# Mutations in an antibody Fv modelled against a MoaD/ThiS family protein

Target, a MoaD/ThiS family protein from Chloroflexota: MQVNFYADLRPLAGGKTVDLNVSAPVTARQALASITRTRPALAEKIWTASGELYDHIHVFINGRQSVFLPQGMETPVQAEDTLDVFPPVGGGSER

Starting Fv: VH: EVQLQQSGPELVKPGASVKMSCKASGYDFTYSIMHWNKQSHGKSLEWIGYIFVVRDKTGYNHKFKGKATLTVDKSSSTAYMDVRTLTSEDSAVYYCGRELLGDSFYWGQGTTLTVSS VL: DVLMTQTPLSLPVSLGDQASISCRSSQTLVNINGINGLEWYLQKPGQSPKLLIYKASNRASGVPDRFSGSGSGTDFTLKISRVEAEDLGVYYCFQLFYEPYTFGGGTKLEIK

The two are predicted to dock like this:
Amino acid sequence: MQVNFYADLRPLAGGKTVDLNVSAPVTARQALASITRTRPALAEKIWTASGELYDHIHVFINGRQSVFLPQGMETPVQAEDTLDVFPPVGGGSER
Amino acid sequence: EVQLQQSGPELVKPGASVKMSCKASGYDFTYSIMHWNKQSHGKSLEWIGYIFVVRDKTGYNHKFKGKATLTVDKSSSTAYMDVRTLTSEDSAVYYCGRELLGDSFYWGQGTTLTVSS
Amino acid sequence: DVLMTQTPLSLPVSLGDQASISCRSSQTLVNINGINGLEWYLQKPGQSPKLLIYKASNRASGVPDRFSGSGSGTDFTLKISRVEAEDLGVYYCFQLFYEPYTFGGGTKLEIK
């Protein structure tokens, strides 16, 4: 499956897209945790000290915001699925 | 300031197609989702679909699949909706609406479509 | 499709009154983390809809604090503590959990 990172998350992820090999059922949370496990600077931007996703980090699962899915980050994902992970992006003077 | 400027009113004959536009300014169009909604005169709103601009990925209300087609031109920050095989039931005001991460949802002024024989 | 039922259809008020509008969904709109995929809009005469409340209870930017949203799951309420002339129009609830996303039928807030 592909996990895409945007804006200032891209350098921390090592590029705009990380390919994750999914051979067993996982949740979106588990997929993102797997990627950040080896990327401590990225993990620091995404997860609180208690291991929760920061409210200002937006995760899209196949083009839908996770907060508006019934299972949220616990939504099951498969090899053909795509995650898009955004840092805080405001409606103000953003580029 | 955020602006969604929709194309002008359309008067068309049954069986034709129409392509309406929604030009965005004042925000990062690429990292946004554009929704389209239909409001028939004196009635509630119906959600048509969305386009996730950065991925060029669409999702449609099943009632509009094959009827409406959503596209974007990133270079002009413009979203488009093509409505085909028009009937009088397609007469409505059509709104584009921007969803932006962590910000309020913003609507265009609407495009009035009148399908008349 | 998720049915969104608003009551009342018409709500006549005097300026300064409290107003209360109900929205009921045919399916639960709360997720495992307690987030509700429910929004409230106001459409004033001759205008496009404007977002008032997101996630059932959060006021959108620039919305006066006389507007409050409450409820969770299937039953939601929008309250206006002191109705002003600028509040008149049609109020819609909107769910964005289940495709197709669906609006309520609307509640017209109008002067007695």

The site spans a strand surface of the target (Tyr6, His58, Phe60, Asp84, Phe86) and a loop running from Asn62 to Gln71. VH mainly covers the strands, and VL meets the loop. Numbering is sequential along each chain, and each trial mutates the working design, the best so far. All structures and outcomes are computational predictions, untested by experiment.

## Trial 1: VL Asn31Lys

In the VL Asn31Lys variant, predicted recognition of the target is far poorer. Asn31, in CDR-L1, hydrogen-bonds to the backbone of target Val67 and rests against Pro70. With lysine, the Fv cannot be placed reliably. A long, charged side chain probably cannot reproduce the amide's close fit to the backbone.

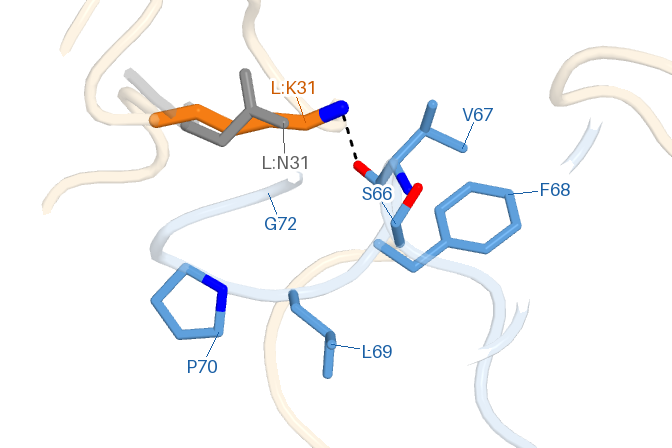
VL Asn31Lys near target Val67 and Pro70, with the old side chain gray, the new one orange and target residues blue. The close-ups each come from a single predicted structure, whose polar contacts are dashed; the text counts only contacts that most of the models share.

## Trial 2: VH Leu100Asn/Gly102Asn

VH Leu100Asn/Gly102Asn is predicted to roughly match the working design. In CDR-H3, Leu100 has no stable contact, whereas Asn100 makes a backbone hydrogen bond to target Gln65. Position 102 grazes target His58 either way, and VH Leu101 gains a backbone bond to that histidine. The added bonds bring no clear advantage, and the pair is not kept.

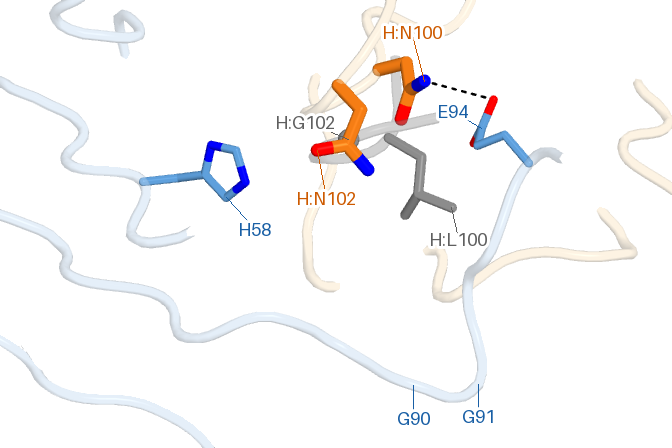
VH Leu100Asn/Gly102Asn near target His58, Gly90, Gly91 and Glu94.

## Trial 3: VH Arg55Tyr

For VH Arg55Tyr, modelled binding worsens sharply. Arg55, in CDR-H2, lies against target Asp84 and forms a salt bridge with it. The tyrosine variant has no dependable pose, plausibly because a neutral ring cannot replace that charge pairing.

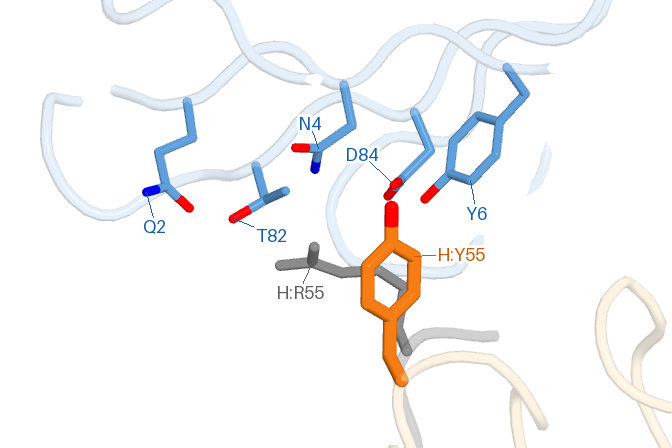
VH Arg55Tyr, overlaid on the earlier design's pose, near target Asn4, Tyr6 and Asp84.

## Trial 4: VH Phe52Gly/VL Phe97Tyr

One would expect the VH Phe52Gly/VL Phe97Tyr variant to bind far more weakly than the working design. VH Phe52, in CDR-H2, sits against target Phe60, Gly63, Asp84 and Phe86, while VL Phe97, in CDR-L3, contacts target Phe68. The variant's placement is uncertain. Removing a central ring seems more disruptive than adding a hydroxyl, but the effects are not separated.

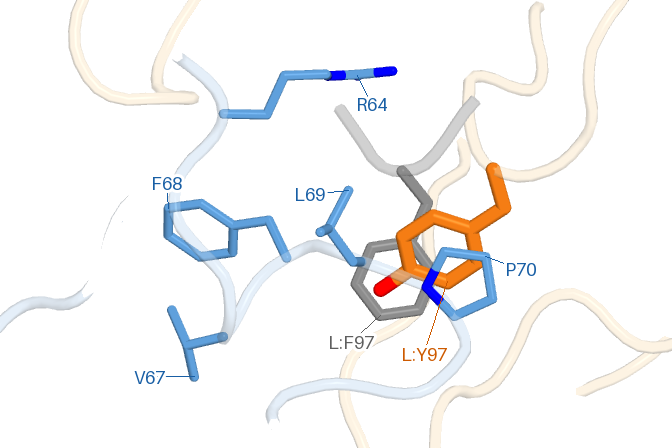
VL Phe97Tyr near target Arg64, Phe68, Leu69 and Pro70.

## Trial 5: VL Asn31Leu/Phe97Glu

With VL Asn31Leu/Phe97Glu, recognition is predicted to be much poorer, and no reliable complex emerges. Leucine cannot make Asn31's hydrogen bond to target Val67, and glutamate would put a charge where Phe97 meets the nonpolar target Phe68. Either could be responsible.

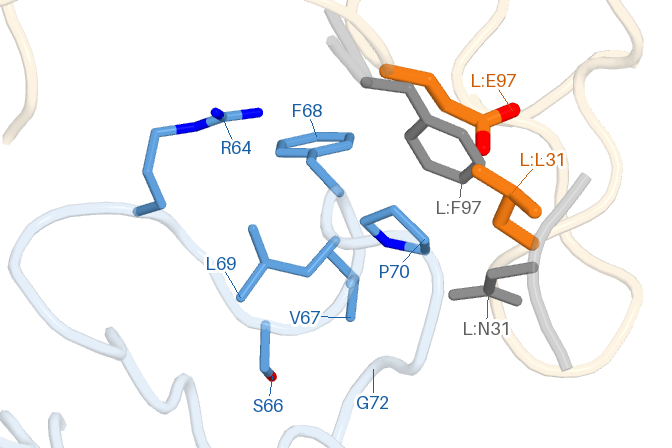
VL Asn31Leu/Phe97Glu near target Val67, Phe68 and Pro70.

## Trial 6: VH Leu101Lys/Asp103Ser

VH Leu101Lys/Asp103Ser is predicted to underperform the working design. Leu101 nestles among target His58, Phe60, Phe86 and Val89, while Asp103 has no persistent contact. The variant's pose is unresolved. A charge in this largely hydrophobic patch is the likelier cause, although Ser103 may contribute.

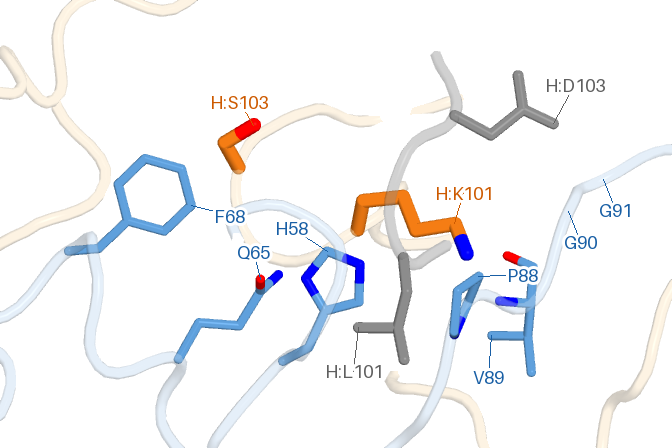
VH Leu101Lys/Asp103Ser, overlaid on the earlier design's pose, near target His58, Gln65 and Val89.

## Trial 7: VH Phe52His/Gly102Ala

On introducing VH Phe52His/Gly102Ala, computed binding falls steeply, leaving no trustworthy pose. Histidine is smaller and more polar than Phe52 and may suit target Phe60 and Phe86 poorly. Gly102 only brushes target His58 and tolerated asparagine in trial 2, so suspicion falls mainly on position 52.

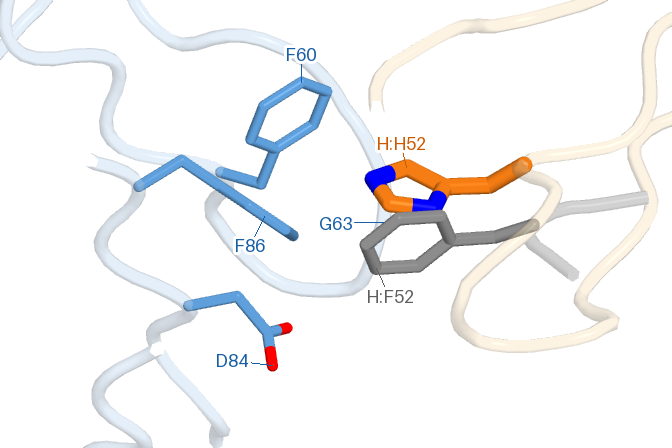
VH Phe52His near target Phe60, Gly63, Asp84 and Phe86.

## Trial 8: VL Asn31Tyr/Tyr101Trp

The VL Asn31Tyr/Tyr101Trp variant would be expected to bind much more weakly. The mutations remove the groups that hydrogen-bond to the target's Val67 backbone (Asn31) and to its Arg64 (Tyr101, in CDR-L3). No convincing placement results; the lost bonds or the added bulk could explain this.

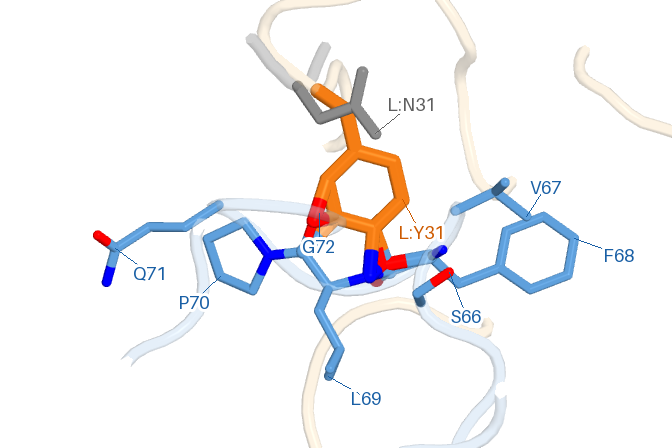
VL Asn31Tyr near target Val67, Leu69 and Pro70.

## Trial 9: VH Asp28Thr/Tyr50Gln

In the VH Asp28Thr/Tyr50Gln variant, predicted recognition is better. Position 28, in CDR-H1, makes no lasting contact before or after. In CDR-H2, Tyr50 skims target Asn62, Gly63 and Arg64, and Gln50 skims only the latter two. These contacts do not explain the gain, and neither mutation can be credited alone. Both enter the working design.

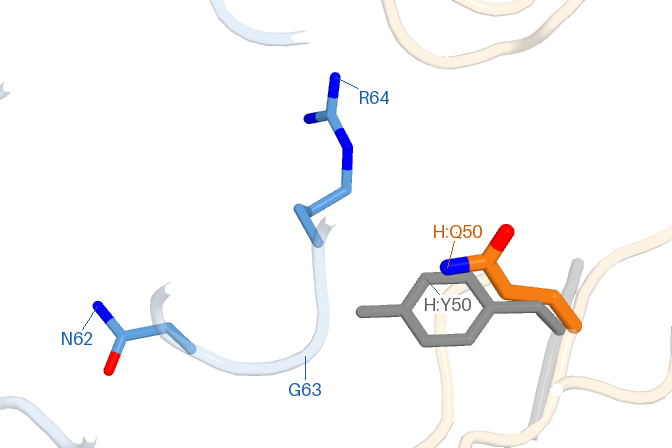
VH Tyr50Gln near target Asn62, Gly63 and Arg64.

## Trial 10: VH Thr28Ser

VH Thr28Ser ranks below the working design in predicted binding. Unlike threonine, serine lightly touches target Gly91 and Gly92. Elsewhere, VL Phe97 loses a contact with target Leu69, while VL Glu99 regains a salt bridge to target Arg64, present at the start but absent from the working design. These mixed shifts offer no clear explanation.

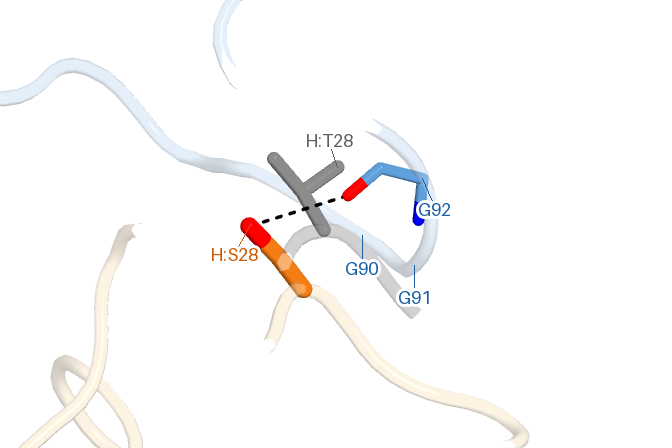
VH Thr28Ser near target Gly90, Gly91 and Gly92.

## Trial 11: VL Asn31Leu/Ser61Gln

For VL Asn31Leu/Ser61Gln, modelled binding deteriorates greatly, and the pose is undetermined. Ser61, in CDR-L2, has no regular contact with the target. Losing Asn31's hydrogen bond to target Val67 is the more plausible cause, consistent with the other replacements there.

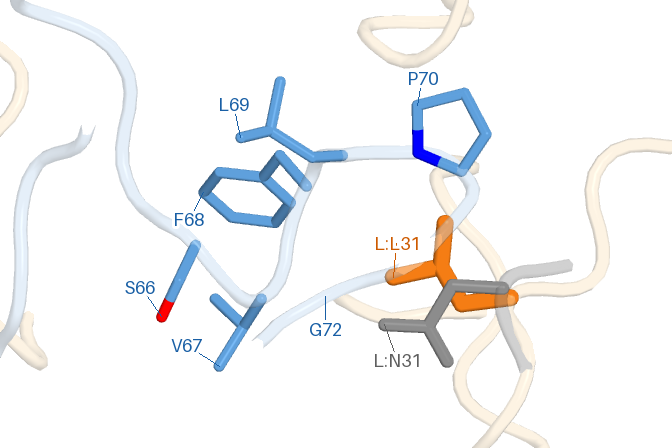
VL Asn31Leu near target Val67, Leu69 and Pro70.

## Trial 12: VH Leu101Tyr/VL Ile32His

One would expect VH Leu101Tyr/VL Ile32His to weaken binding. VH Tyr101 keeps target His58 and Phe60 but trades Phe86 and Val89 for Gln65 and Val67, perhaps because its hydroxyl favors more polar surroundings. VL His32 loses isoleucine's backbone-to-backbone bond with target Pro70, instead bonding to the Gln71 backbone and contacting Gln71 and Glu74. The salt bridge from VL Glu99 to target Arg64 returns, but either mutation's losses may outweigh it.

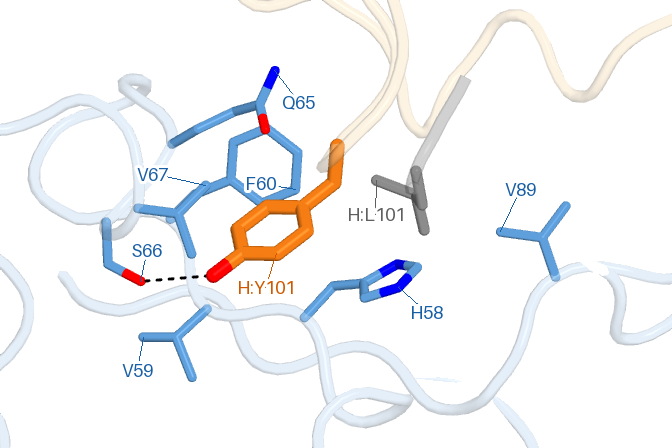
VH Leu101Tyr near target His58, Phe60, Gln65 and Val67.

## Trial 13: VL Phe97Leu

With VL Phe97Leu, predicted recognition is far better, and the mutation is carried forward. Leucine preserves what phenylalanine does in the working design: a backbone hydrogen bond to target Arg64 and packing against Phe68, Leu69 and Pro70. Across the interface, VH Arg55 gains hydrogen bonds to target Asn4 and Tyr6 and leans against Asn4. A smaller, still hydrophobic side chain may let the Fv settle more favorably, though the local contacts alone do not account for the gain.

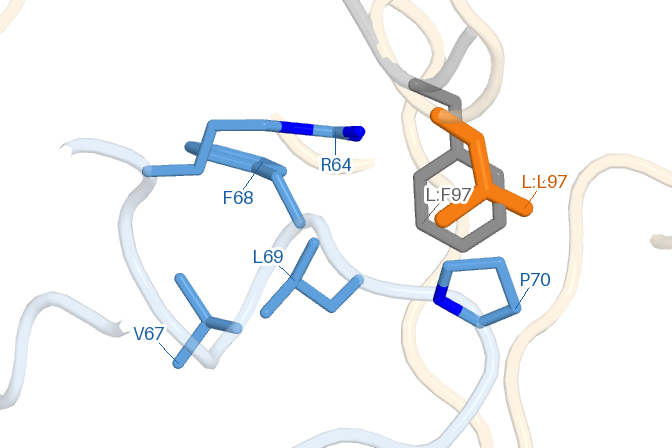
VL Phe97Leu near target Arg64, Phe68, Leu69 and Pro70.

## Trial 14: VH Phe52Leu/VL Leu97Asn

VH Phe52Leu/VL Leu97Asn is predicted to fall far short of the working design. VH Leu52 retains target Phe60 and Gly63 but no longer reaches Asp84 or Phe86. VL Asn97 keeps the backbone bond to target Arg64 but loses the packing with Phe68, Leu69 and Pro70. VH Arg55 gives up target Asn4 and Tyr6 and rests against Asp84. Reduced nonpolar contact on both chains probably underlies the decline.

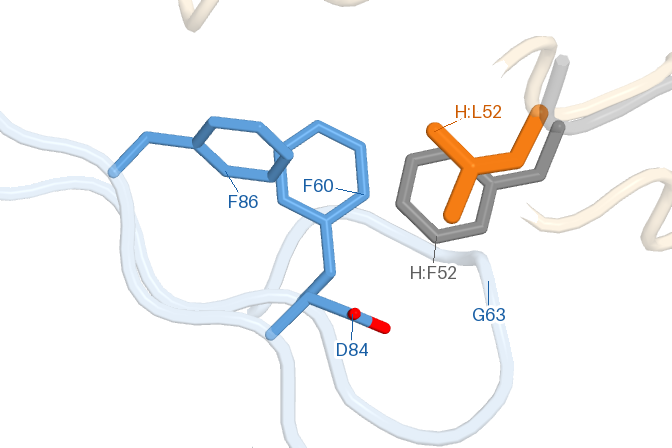
VH Phe52Leu near target Phe60, Gly63, Asp84 and Phe86.

## Trial 15: VH Glu99Gln/Leu101Phe

For VH Glu99Gln/Leu101Phe, computed binding improves, and both mutations are kept. Gln99 loses glutamate's hydrogen bond to target Gln65 and only grazes Gln65 and Phe68. Phe101 gives up target Val89 but holds His58, Phe60 and, unlike tyrosine, Phe86. VH Ile33 gains contact with target Gln65 and VH Gln50 with Arg64, while VH Arg55 exchanges Asn4 and Tyr6 for packing against Asp84. A nonpolar ring may suit this aromatic patch, but its contribution is not isolated.

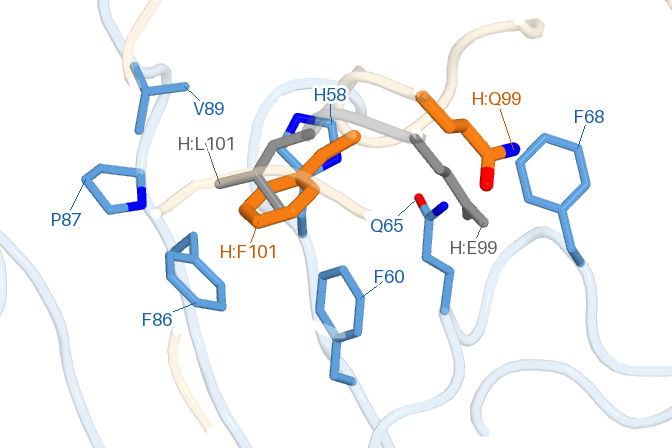
VH Glu99Gln/Leu101Phe near target His58, Phe60, Gln65 and Phe86.

## The resulting design

The best design combines VH Asp28Thr/Tyr50Gln/Glu99Gln/Leu101Phe with VL Phe97Leu. It is predicted to bind far better than the starting Fv, with a confidently modelled interface.

Final Fv: VH: EVQLQQSGPELVKPGASVKMSCKASGYTFTYSIMHWNKQSHGKSLEWIGQIFVVRDKTGYNHKFKGKATLTVDKSSSTAYMDVRTLTSEDSAVYYCGRQLFGDSFYWGQGTTLTVSS VL: DVLMTQTPLSLPVSLGDQASISCRSSQTLVNINGINGLEWYLQKPGQSPKLLIYKASNRASGVPDRFSGSGSGTDFTLKISRVEAEDLGVYYCFQLLYEPYTFGGGTKLEIK

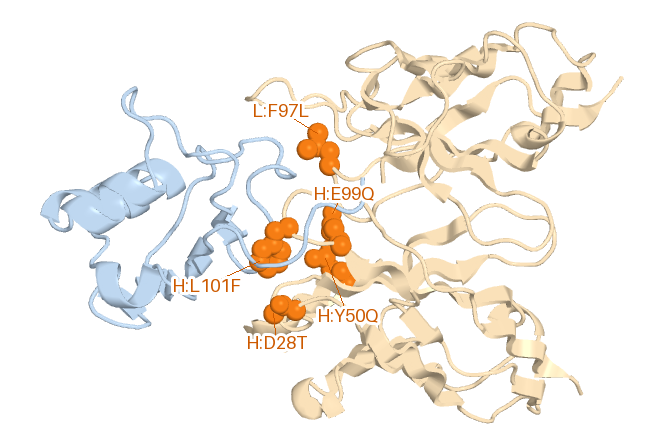
The final complex, with the target pale blue, the Fv pale orange and side chains that differ from the start as orange spheres.

## What the predictions favor

On the target's strands, the predictions favor hydrophobic cover for Phe60 and Phe86, supplied by phenylalanine at VH 52 and phenylalanine or leucine at VH 101, with VH Tyr31 and Val54 against target Tyr6. They also favor the positive charge of VH Arg55 beside target Asp84.

Along the target's loop, they favor the short amide of VL Asn31, which finally bonds to the Val67 and Leu69 backbones, and a compact hydrophobic leucine at VL 97 against Phe68, Leu69 and Pro70. VL Ile32 adds a backbone bond to target Pro70. Away from the core, threonine is preferred to serine at VH 28, for unclear reasons.

The final model also has salt bridges from VL Glu99 to target Arg64, VH Arg98 to target Glu94, and VH Asp103 to target Arg95, which lies near the like-charged VL Lys55. Their individual importance is untested.

The predictions argue against replacing VL Asn31 or VH Arg55, shrinking VH Phe52, and placing polar or charged groups at VH 101 or VL 97, although the evidence for the last two cautions comes from paired mutations. Extra hydrogen bonds or salt bridges do not by themselves ensure better predicted binding.